# Mutating a nanobody against the co-chaperone HscB

The target was the Fe-S protein assembly co-chaperone HscB from Eurotiomycetes.

Target sequence: MHIMPASGFSAVSNPSPLQNGEQNNSTDDAESLINKPPDISTHYTIFPETIPVPPPRGSFSISIPDLRREFLRLQARAHPDKYPPGPKKQRAEALSSRINEAYRALSDPLSRAQYILASQHGIDLEAEDGAKDHPQDMETLMRVLEVQETIEEAQDELTVAQLKEENEERINGCVAALGSALDQGNIDEARKECVRLRFWYTIREGLREWEPGKGVRLIH

Starting nanobody: EVQLQASGGGFVQPGGSLRLSCAASGATSSIAISGWFRQAPGKEREFVSAIVNFGLEFHYYADSVKGRFTISRDNSKNTVYLQMNSLRAEDTATYYCAWRPFPSSPRGFDYWGQGTQVTVSS

Co-folded model of the target and the binder:
């Protein structure tokens, strides 16, 4: 399977004018994405087969395999490489890029939730001020610190593998709670779960970078 | 090795303000927790406030001080401040600053400053 959106989207940029003119295959053009684009109003409107409605009217949880199938079908219809240099190629590339952006945002629970909070509620958890004014959860902070210390003391790969499994369970728990909060319109709880999820994502990156005899460096 | 110098304590009337400082010297880490704890006579040490760098900079406050105390950091001076406003008699305690770099020991905070006395009384 060739889902390399950057490589497919970044297909050769040709400086020359149209070489063959825009030869019409009217059937292909009628089905092409530039003639029948998806609704790009939001990330959600791009994938109506997988996600007919966003939370709270619909479910936060989505089928990643279904999202991937719909994403691939849309990209197959974009086909910027089928066009000679010119306005149609540029539109196809822009649509492909927009679809990639939406797919990346919705594929990960944290980025999906952040998108919902920003787009529907005006809450930007990525801003420095938003982090300073975050909902506090001291219990989670202390637990994260304890886990970080355990990682730093780990001396073998079996211990690290167990820590990775435990961390994935914590991530899955946070994703479930985040989804429930968003499905119920409980924005305060959703903000808390996003902070918790970010902490466990940070631990996950530390576990991925673990080496015997070296400390774990948390990614900023 | 990190050394912490806490200062800024003193005597103040209820409703008054003080600003505590905690200057760190020695090797420090970009990923760290800087915090304040306090201990009144005959009581256990309790958490007051912390700055946590964990991807972003997060500020934490005990419920008893939220809205009255503000923690801040001046990274150019390796100094953490605790601005204490609307002080009350129950804020009377020895205030300790603490520092935890990453990676650190399993006991939580690795470095503690000498306490600075805060007395709030009529």
């Amino acid at each position: 399977m060739h889902i390399m959106p950057a490589s497919g989207f970044s297909a050769v940029s040709n400086p020359s004018p149209l070489q063959n003119g825009e030869q019409n295959n009217s059937t292909d053009d009628a089905e092409s994405l530039i003639n029948k684009p998806p609704d790009i109003s939001t990330h959600y409107t791009i994938f109506p087969e997988t996600i007919p409605v966003p939370p709270p009217r619909g479910s936060f949880s989505i089928s990643i395999p279904d999202l991937r199938r719909e994403f691939l079908r849309l990209q197959a219809r974009a086909h910027p490489d089928k066009y000679p240099p010119g306005p149609k190629k540029q539109r196809a590339e822009a649509l492909s890029s927009r679809i990639n952006e939406a797919y990346r945002a919705l594929s990960d629970p944290l980025s999906r939730a952040q998108y919902i909070l920003a787009s529907q509620h005006g809450i930007d958890l990525e801003a420095e001020d938003g982090a300073k004014d975050h909902p506090q959860d001291m219990e989670t902070l202390m637990r994260v610190l304890e886990v970080q210390e355990t990682i730093e003391e780990a001396q073998d790969e079996l211990t690290v593998a167990q820590l990775k499994e435990e961390n994935e369970e914590r991530i899955n728990g946070c994703v479930a709670a985040l989804g429930s909060a968003l499905d119920q319109g409980n924005i305060d709880e959703a903000r808390k779960e996003c902070v918790r999820l970010r902490f466990w994502y940070t631990i996950r990156e530390g576990l991925r970078e673990w080496e015997p005899g070296k400390g774990v460096r948390l990614i900023h | 090795e990190v050394q912490l110098q806490a200062s800024g304590g003193g005597f103040v009337q209820p409703g008054g303000s003080l600003r505590l400082s905690c200057a760190a010297s020695g090797a420090t880490s970009s990923i760290a927790i800087s915090g304040w704890f306090r201990q009144a006579p005959g009581k256990e040490r309790e958490f007051v406030s912390a700055i946590v760098n964990f991807g972003l900079e997060f500020h934490y406050y005990a419920d008893s001080v939220k809205g009255r105390f503000t923690i801040s950091r001046d990274n150019s001076k390796n100094t953490v401040y605790l601005q204490m406003n609307s002080l009350r008699a129950e804020d009377t305690a020895t205030y300790y600053c603490a520092w935890r770099p990453f990676p650190s020991s399993p006991r939580g905070f690795d470095y503690w400053g000498q306490g600075t006395q805060v007395t709030v009384s009529s």

All structures and effects on binding were computed with a model, not measured.

## Round 1

The first mutations were p.Phe54Leu, p.Leu56Phe and p.Phe58Leu in the binder's CDR2 (numbered sequentially along each chain). Phe54 had touched target Val144, Phe199, Thr202, Ile203 and Leu218; Leu56, target Ala131 and Arg198; and Phe58, target Ala131, His134, Val195 and Phe199.

The trio was predicted to improve binding and became the reference, the design on which further mutations were made. All three new side chains met target Phe199, and the Leu54 backbone hydrogen-bonded to target Thr202. One ring between two leucines may have fitted around Phe199 more comfortably.

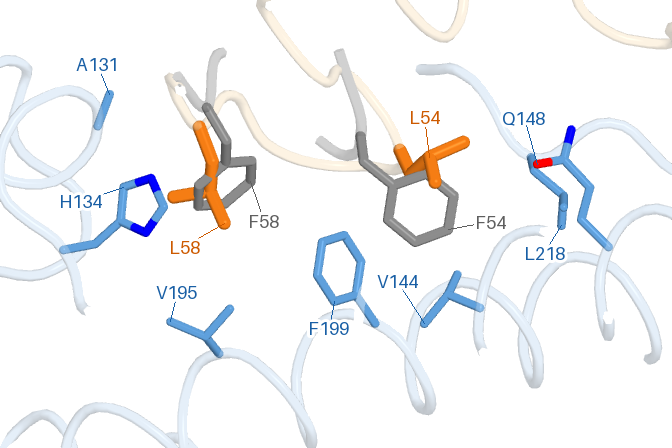
p.Phe54Leu and p.Phe58Leu near target His134, Val144 and Phe199, with old side chains gray, new ones orange and target residues blue. Only one of the repeated predictions is pictured each time, with dashes for its possible hydrogen bonds; a bond that most other predictions lack is treated as absent in the text.

## Round 2

Next, p.Leu54Ile was paired with p.Arg100Lys. Leu54 had rested on target Phe199, and Arg100 in CDR3 on target Leu145.

Predicted affinity decreased sharply, and the reference stayed. The model could not place this variant reliably, so no contacts explained the loss. Isoleucine branches closer to the backbone than leucine and might have crowded the loop, but the lysine could also have been responsible.

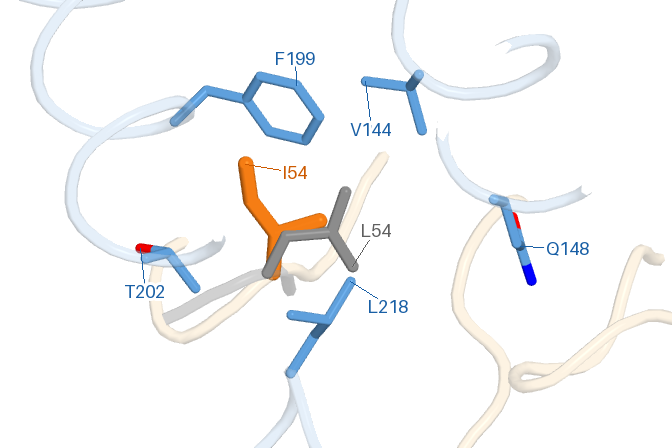
p.Leu54Ile near target Val144, Phe199 and Thr202.

## Round 3

CDR3 received p.Phe102Leu and p.Phe109Ser. Phe102 had lain against target Gln148 and the stretch from Val216 to Ile219, while Phe109 had no consistent partner.

This was a predicted gain, and both mutations were carried forward. Leu102 kept only target Gln148, and Ser109 grazed target Glu152. The binder shifted, leaving target Ile219 and bringing Leu54 onto target Arg198 and Phe56 onto target Leu125 and Glu126. Removing two bulky rings perhaps let CDR2 settle better.

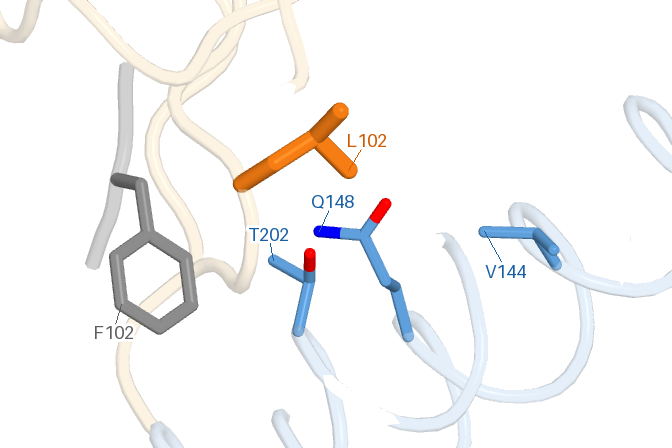
p.Phe102Leu near target Val144, Gln148 and Thr202, with the old binder laid onto the new pose.

## Round 4

This round combined p.Leu58Ile and p.Ser104His. Leu58 had sat among target His134, Val195 and Phe199, and Ser104 had hydrogen-bonded to target Glu152.

The pair was expected to hurt badly and was dropped. No trustworthy complex emerged. Altered branching at 58 or a bulky ring in place of the small hydroxyl at 104 could have spoiled the fit.

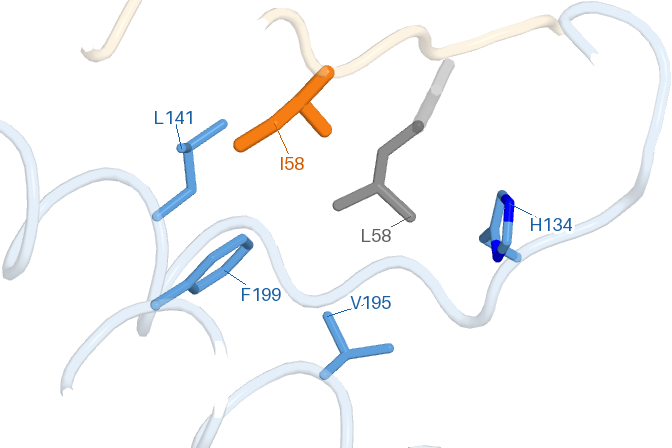
p.Leu58Ile among target His134, Leu141, Val195 and Phe199.

## Round 5

The mutations were p.Phe56Tyr and p.Ser105Arg. Phe56 had contacted target Leu125, Glu126 and Arg198, whereas Ser105 had only brushed target Glu152.

A large predicted loss left the reference unchanged. With the binding mode unresolved, the cause was uncertain. Tyrosine's hydroxyl is costly to bury without a partner, and arginine needs far more room than serine.

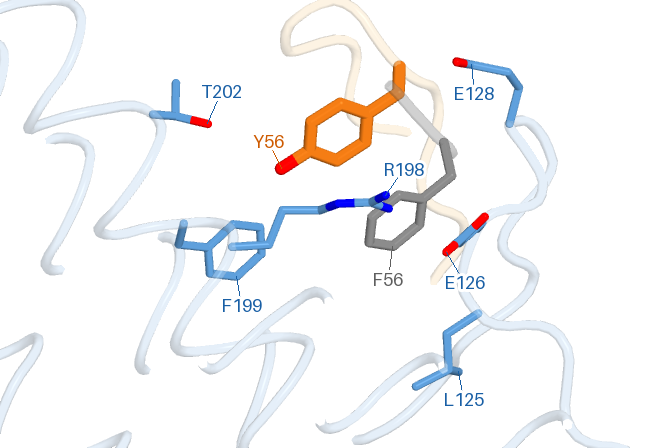
p.Phe56Tyr beside target Leu125, Glu126 and Arg198.

## Round 6

Two leucines were shortened by p.Leu54Val and p.Leu102Val. Leu54 had leaned on target Arg198 and Phe199, and Leu102 on target Gln148.

The changes were expected to reduce affinity greatly and were not kept. The variant had no dependable pose. Valine is still hydrophobic, so lost reach or branching near the backbone was a plausible cause.

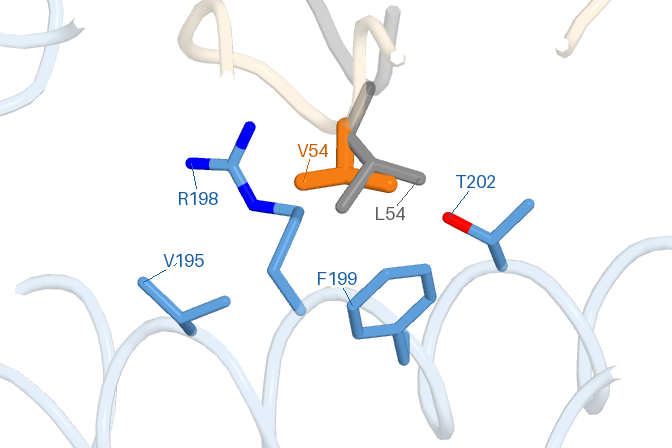
p.Leu54Val near target Arg198 and Phe199, with the variant laid onto the reference pose.

## Round 7

Here p.Ser29Asp, p.Pro101Arg and p.Pro103Gly came together. Ser29 had no stable contact, the Pro101 backbone had hydrogen-bonded to target Gln148, and Pro103 had rested on target Gly206.

The set was predicted to impair binding severely and was discarded. Its position on the target was unclear. Losing two prolines may have loosened CDR3, although either new charge could also have mattered.

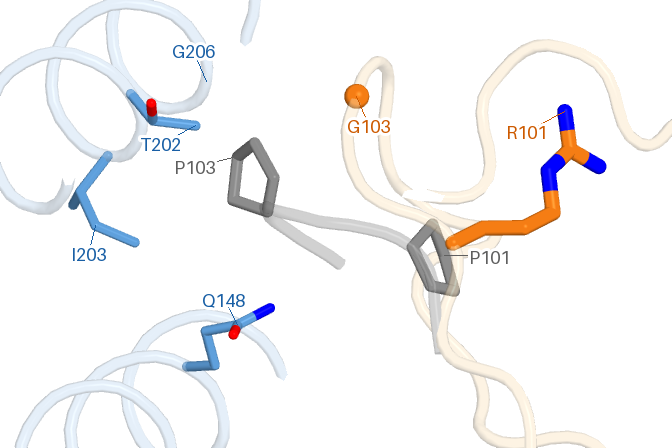
p.Pro101Arg and p.Pro103Gly near target Gln148 and Gly206, overlaid on the reference pose.

## Round 8

Amide side chains entered CDR2 through p.Leu54Gln and p.Leu58Asn. Both leucines had touched target Phe199, with Leu54 also on target Arg198 and Leu58 on target His134 and Val195.

Predicted affinity decreased steeply, so the reference stood. The model found no convincing arrangement. Amides prefer water or hydrogen-bond partners and probably made poor cover for this largely nonpolar patch.

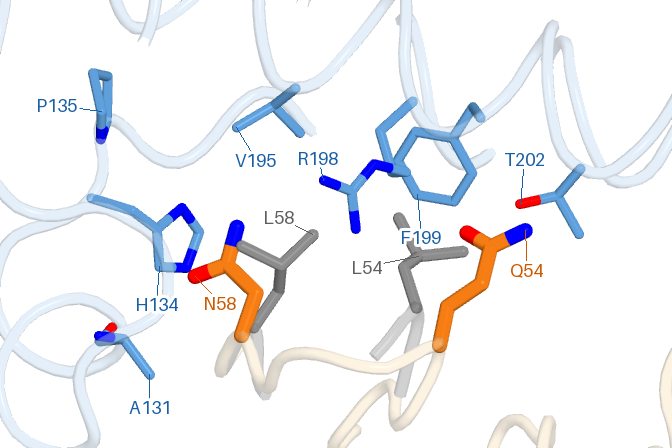
p.Leu54Gln and p.Leu58Asn near target His134, Val195 and Phe199, overlaid on the reference pose.

## Round 9

Alongside p.Leu54Asn, p.Phe56Leu restored a starting residue. Leu54 had contacted target Arg198 and Phe199, and Phe56 target Leu125, Glu126 and Arg198.

The result was a large predicted loss, and neither mutation was retained. No reliable structure was available. Since the starting design had docked with Leu56, the polar residue at 54 seemed the likelier cause, though it was not tested alone.

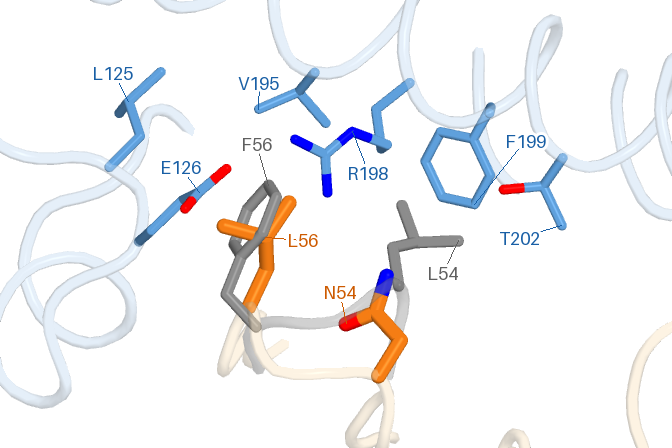
p.Leu54Asn and p.Phe56Leu near target Leu125, Arg198 and Phe199, overlaid on the reference pose.

## Round 10

The next set was p.Ile31Asp, p.Pro103Gly and p.Pro106Ala. Pro103 had sat against target Gly206, while Ile31 and Pro106 had skimmed target Thr202 and Lys214, respectively.

These were expected to hurt greatly and were set aside. The docking was too uncertain to interpret. As in round 7, two prolines went and CDR1 gained an aspartate, so either flexibility or charge might have been to blame.

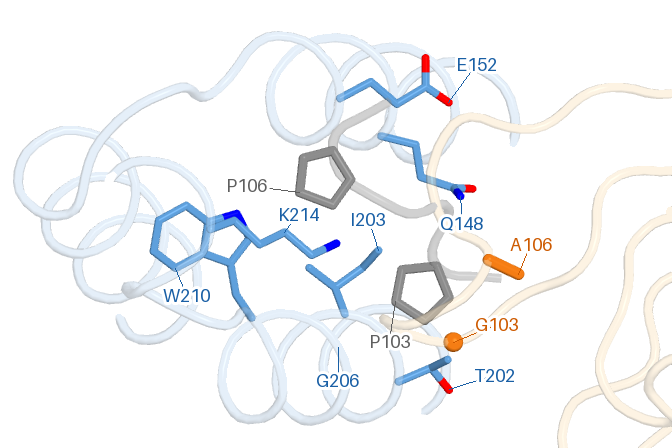
p.Pro103Gly and p.Pro106Ala near target Gly206 and Lys214, overlaid on the reference pose.

## Round 11

This time p.Pro103Gly accompanied p.Arg100Ile. Arg100 had formed a salt bridge with target Glu152, and Pro103 had touched target Gly206.

The pair was expected to enhance affinity and became the reference. In a shifted pose, Ile100 lay against target Leu145 and Gln148, and the Gly103 backbone hydrogen-bonded to target Gln148 and the backbone of target Leu207. Binder Ile33 and Phe47 reached target Leu141, while Ser104 lost target Glu152.

Nonpolar packing, together with glycine's flexibility and free backbone NH, may have outweighed the lost polar contacts. Evidently Gly103 was tolerable in some combinations, despite rounds 7 and 10.

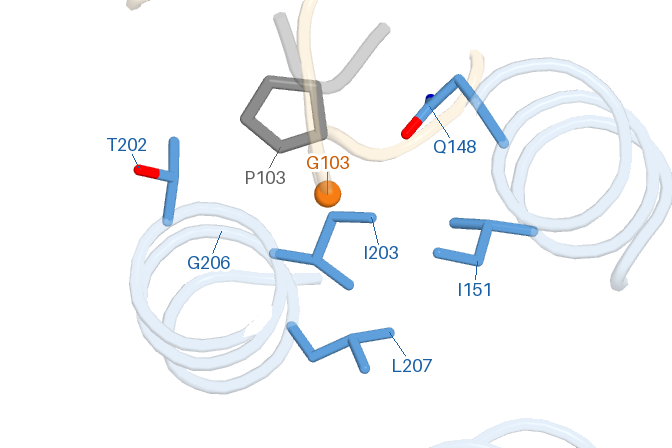
p.Pro103Gly near target Gln148, Gly206 and Leu207.

## Round 12

The mutations were p.Ile33Phe and p.Leu54Asp. Ile33 had touched target Leu141 and Leu145, and Leu54 target Arg198 and Phe199.

They were predicted to impair binding strongly, and the reference held. Phe33 kept both leucine contacts. Asp54 gained a salt bridge to target Arg198 but lost Phe199. The charge pair may not have repaid the lost hydrophobic packing, although crowding by Phe33 remained possible.

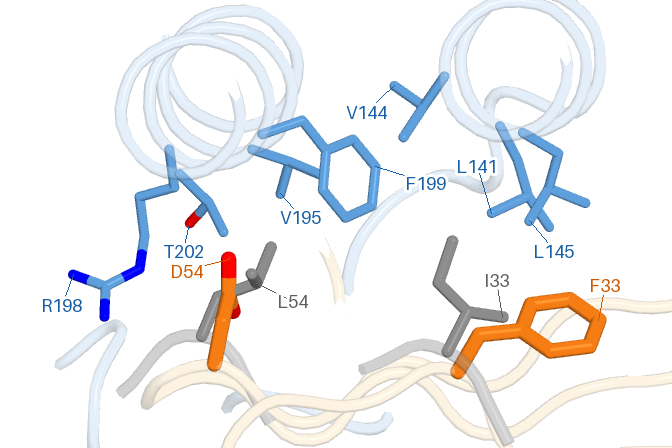
p.Ile33Phe and p.Leu54Asp with target Leu141, Leu145, Arg198 and Phe199.

## Round 13

Late in CDR3, p.Gly108Arg and p.Asp110Ser replaced two residues that had made no lasting contact with the target.

Predicted affinity increased, making this the new reference. Arg108 hydrogen-bonded to the backbones of target Gly206 and Glu209 and lay along target Lys214 and Gly215. Ser110 bonded to target Glu152 through both backbone and side chain. As the pose moved, binder Phe37 gained target Leu145, while some contacts went, including Phe56 with target Leu125.

Arginine's long reach suits exposed backbone carbonyls, and serine may have relieved repulsion near Glu152. Their contributions were not separated.

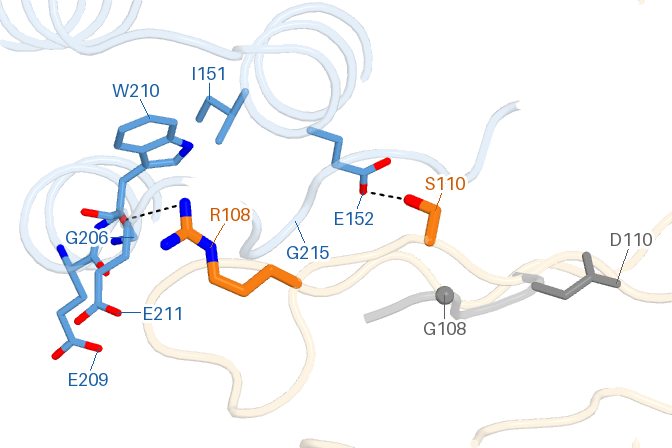
p.Gly108Arg and p.Asp110Ser near target Glu152, Gly206 and Glu209, with the old binder laid onto the new pose.

## Round 14

This round paired p.Pro101Gly with p.Ser110His. The Pro101 backbone had hydrogen-bonded to target Gln148, and Ser110 to target Glu152.

Predicted affinity was essentially unchanged, so the reference remained. Gly101 only grazed target Gln148, but His110 kept a hydrogen bond to target Glu152 and added packing against target Gln148 and Glu149. Gains and losses perhaps cancelled.

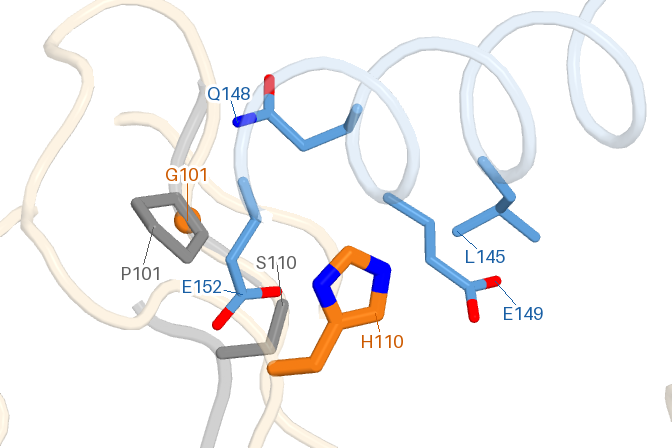
p.Pro101Gly and p.Ser110His near target Gln148, Glu149 and Glu152.

## Round 15

Here p.Ile100Leu joined the reversion p.Arg108Gly. Ile100 had touched target Gln148, and Arg108 had engaged target Gly206, Glu209, Lys214 and Gly215.

The combination was expected to reduce affinity and was not adopted. Leu100 met target Leu145 instead, and Gly108 merely brushed target Glu152. Binder Phe37 lost target Leu145, and Pro101 lost its bond to target Gln148. Removing arginine's hydrogen bonds was a likely cause, though Leu100 may have contributed.

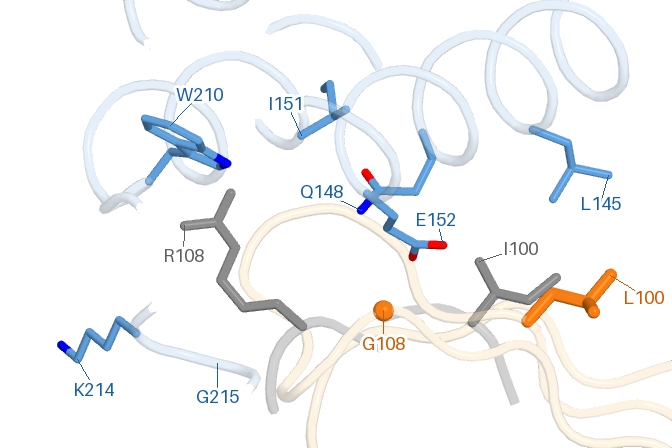
p.Ile100Leu and p.Arg108Gly near target Leu145, Gln148, Lys214 and Gly215.

## The final design and what the predictions favored

The best design came from round 13, with predicted binding far better than at the start. It carried p.Phe54Leu, p.Leu56Phe, p.Phe58Leu, p.Arg100Ile, p.Phe102Leu, p.Pro103Gly, p.Gly108Arg, p.Phe109Ser and p.Asp110Ser.

Final sequence: EVQLQASGGGFVQPGGSLRLSCAASGATSSIAISGWFRQAPGKEREFVSAIVNLGFELHYYADSVKGRFTISRDNSKNTVYLQMNSLRAEDTATYYCAWIPLGSSPRRSSYWGQGTQVTVSS

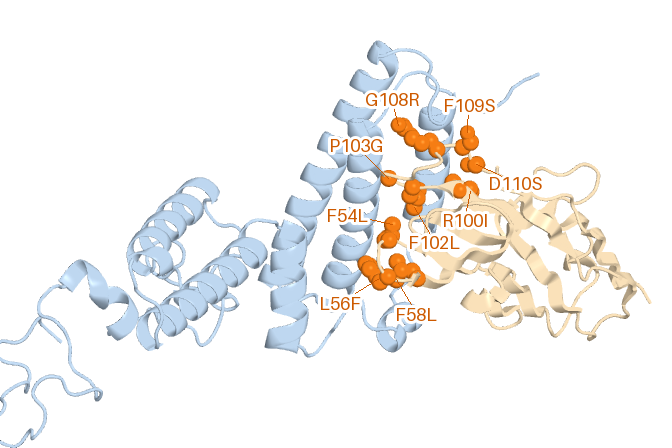
The final complex, with the target pale blue, the binder pale orange and side chains that differ from the start as orange spheres.

Mutations always came in groups, so preferences at single positions were inferred. The predictions favored a hydrophobic CDR2, with Leu54, Phe56 and Leu58 covering the patch around target Val195, Arg198 and Phe199. The binder's unchanged Ile33, Phe37, Phe47 and Tyr60 provided nonpolar and aromatic cover for target Met138, Leu141 and Leu145.

In CDR3, they favored aliphatic Ile100 and Leu102 against target Gln148, small residues at 103 and 109, Arg108 reaching the target backbone, and a hydrogen-bond donor such as serine or histidine at 110 facing target Glu152.

The changes to avoid, judging by the predicted losses, were polar or beta-branched residues at binder positions 54 and 58, even with a salt bridge on offer, and removing two CDR3 prolines while adding an aspartate to CDR1.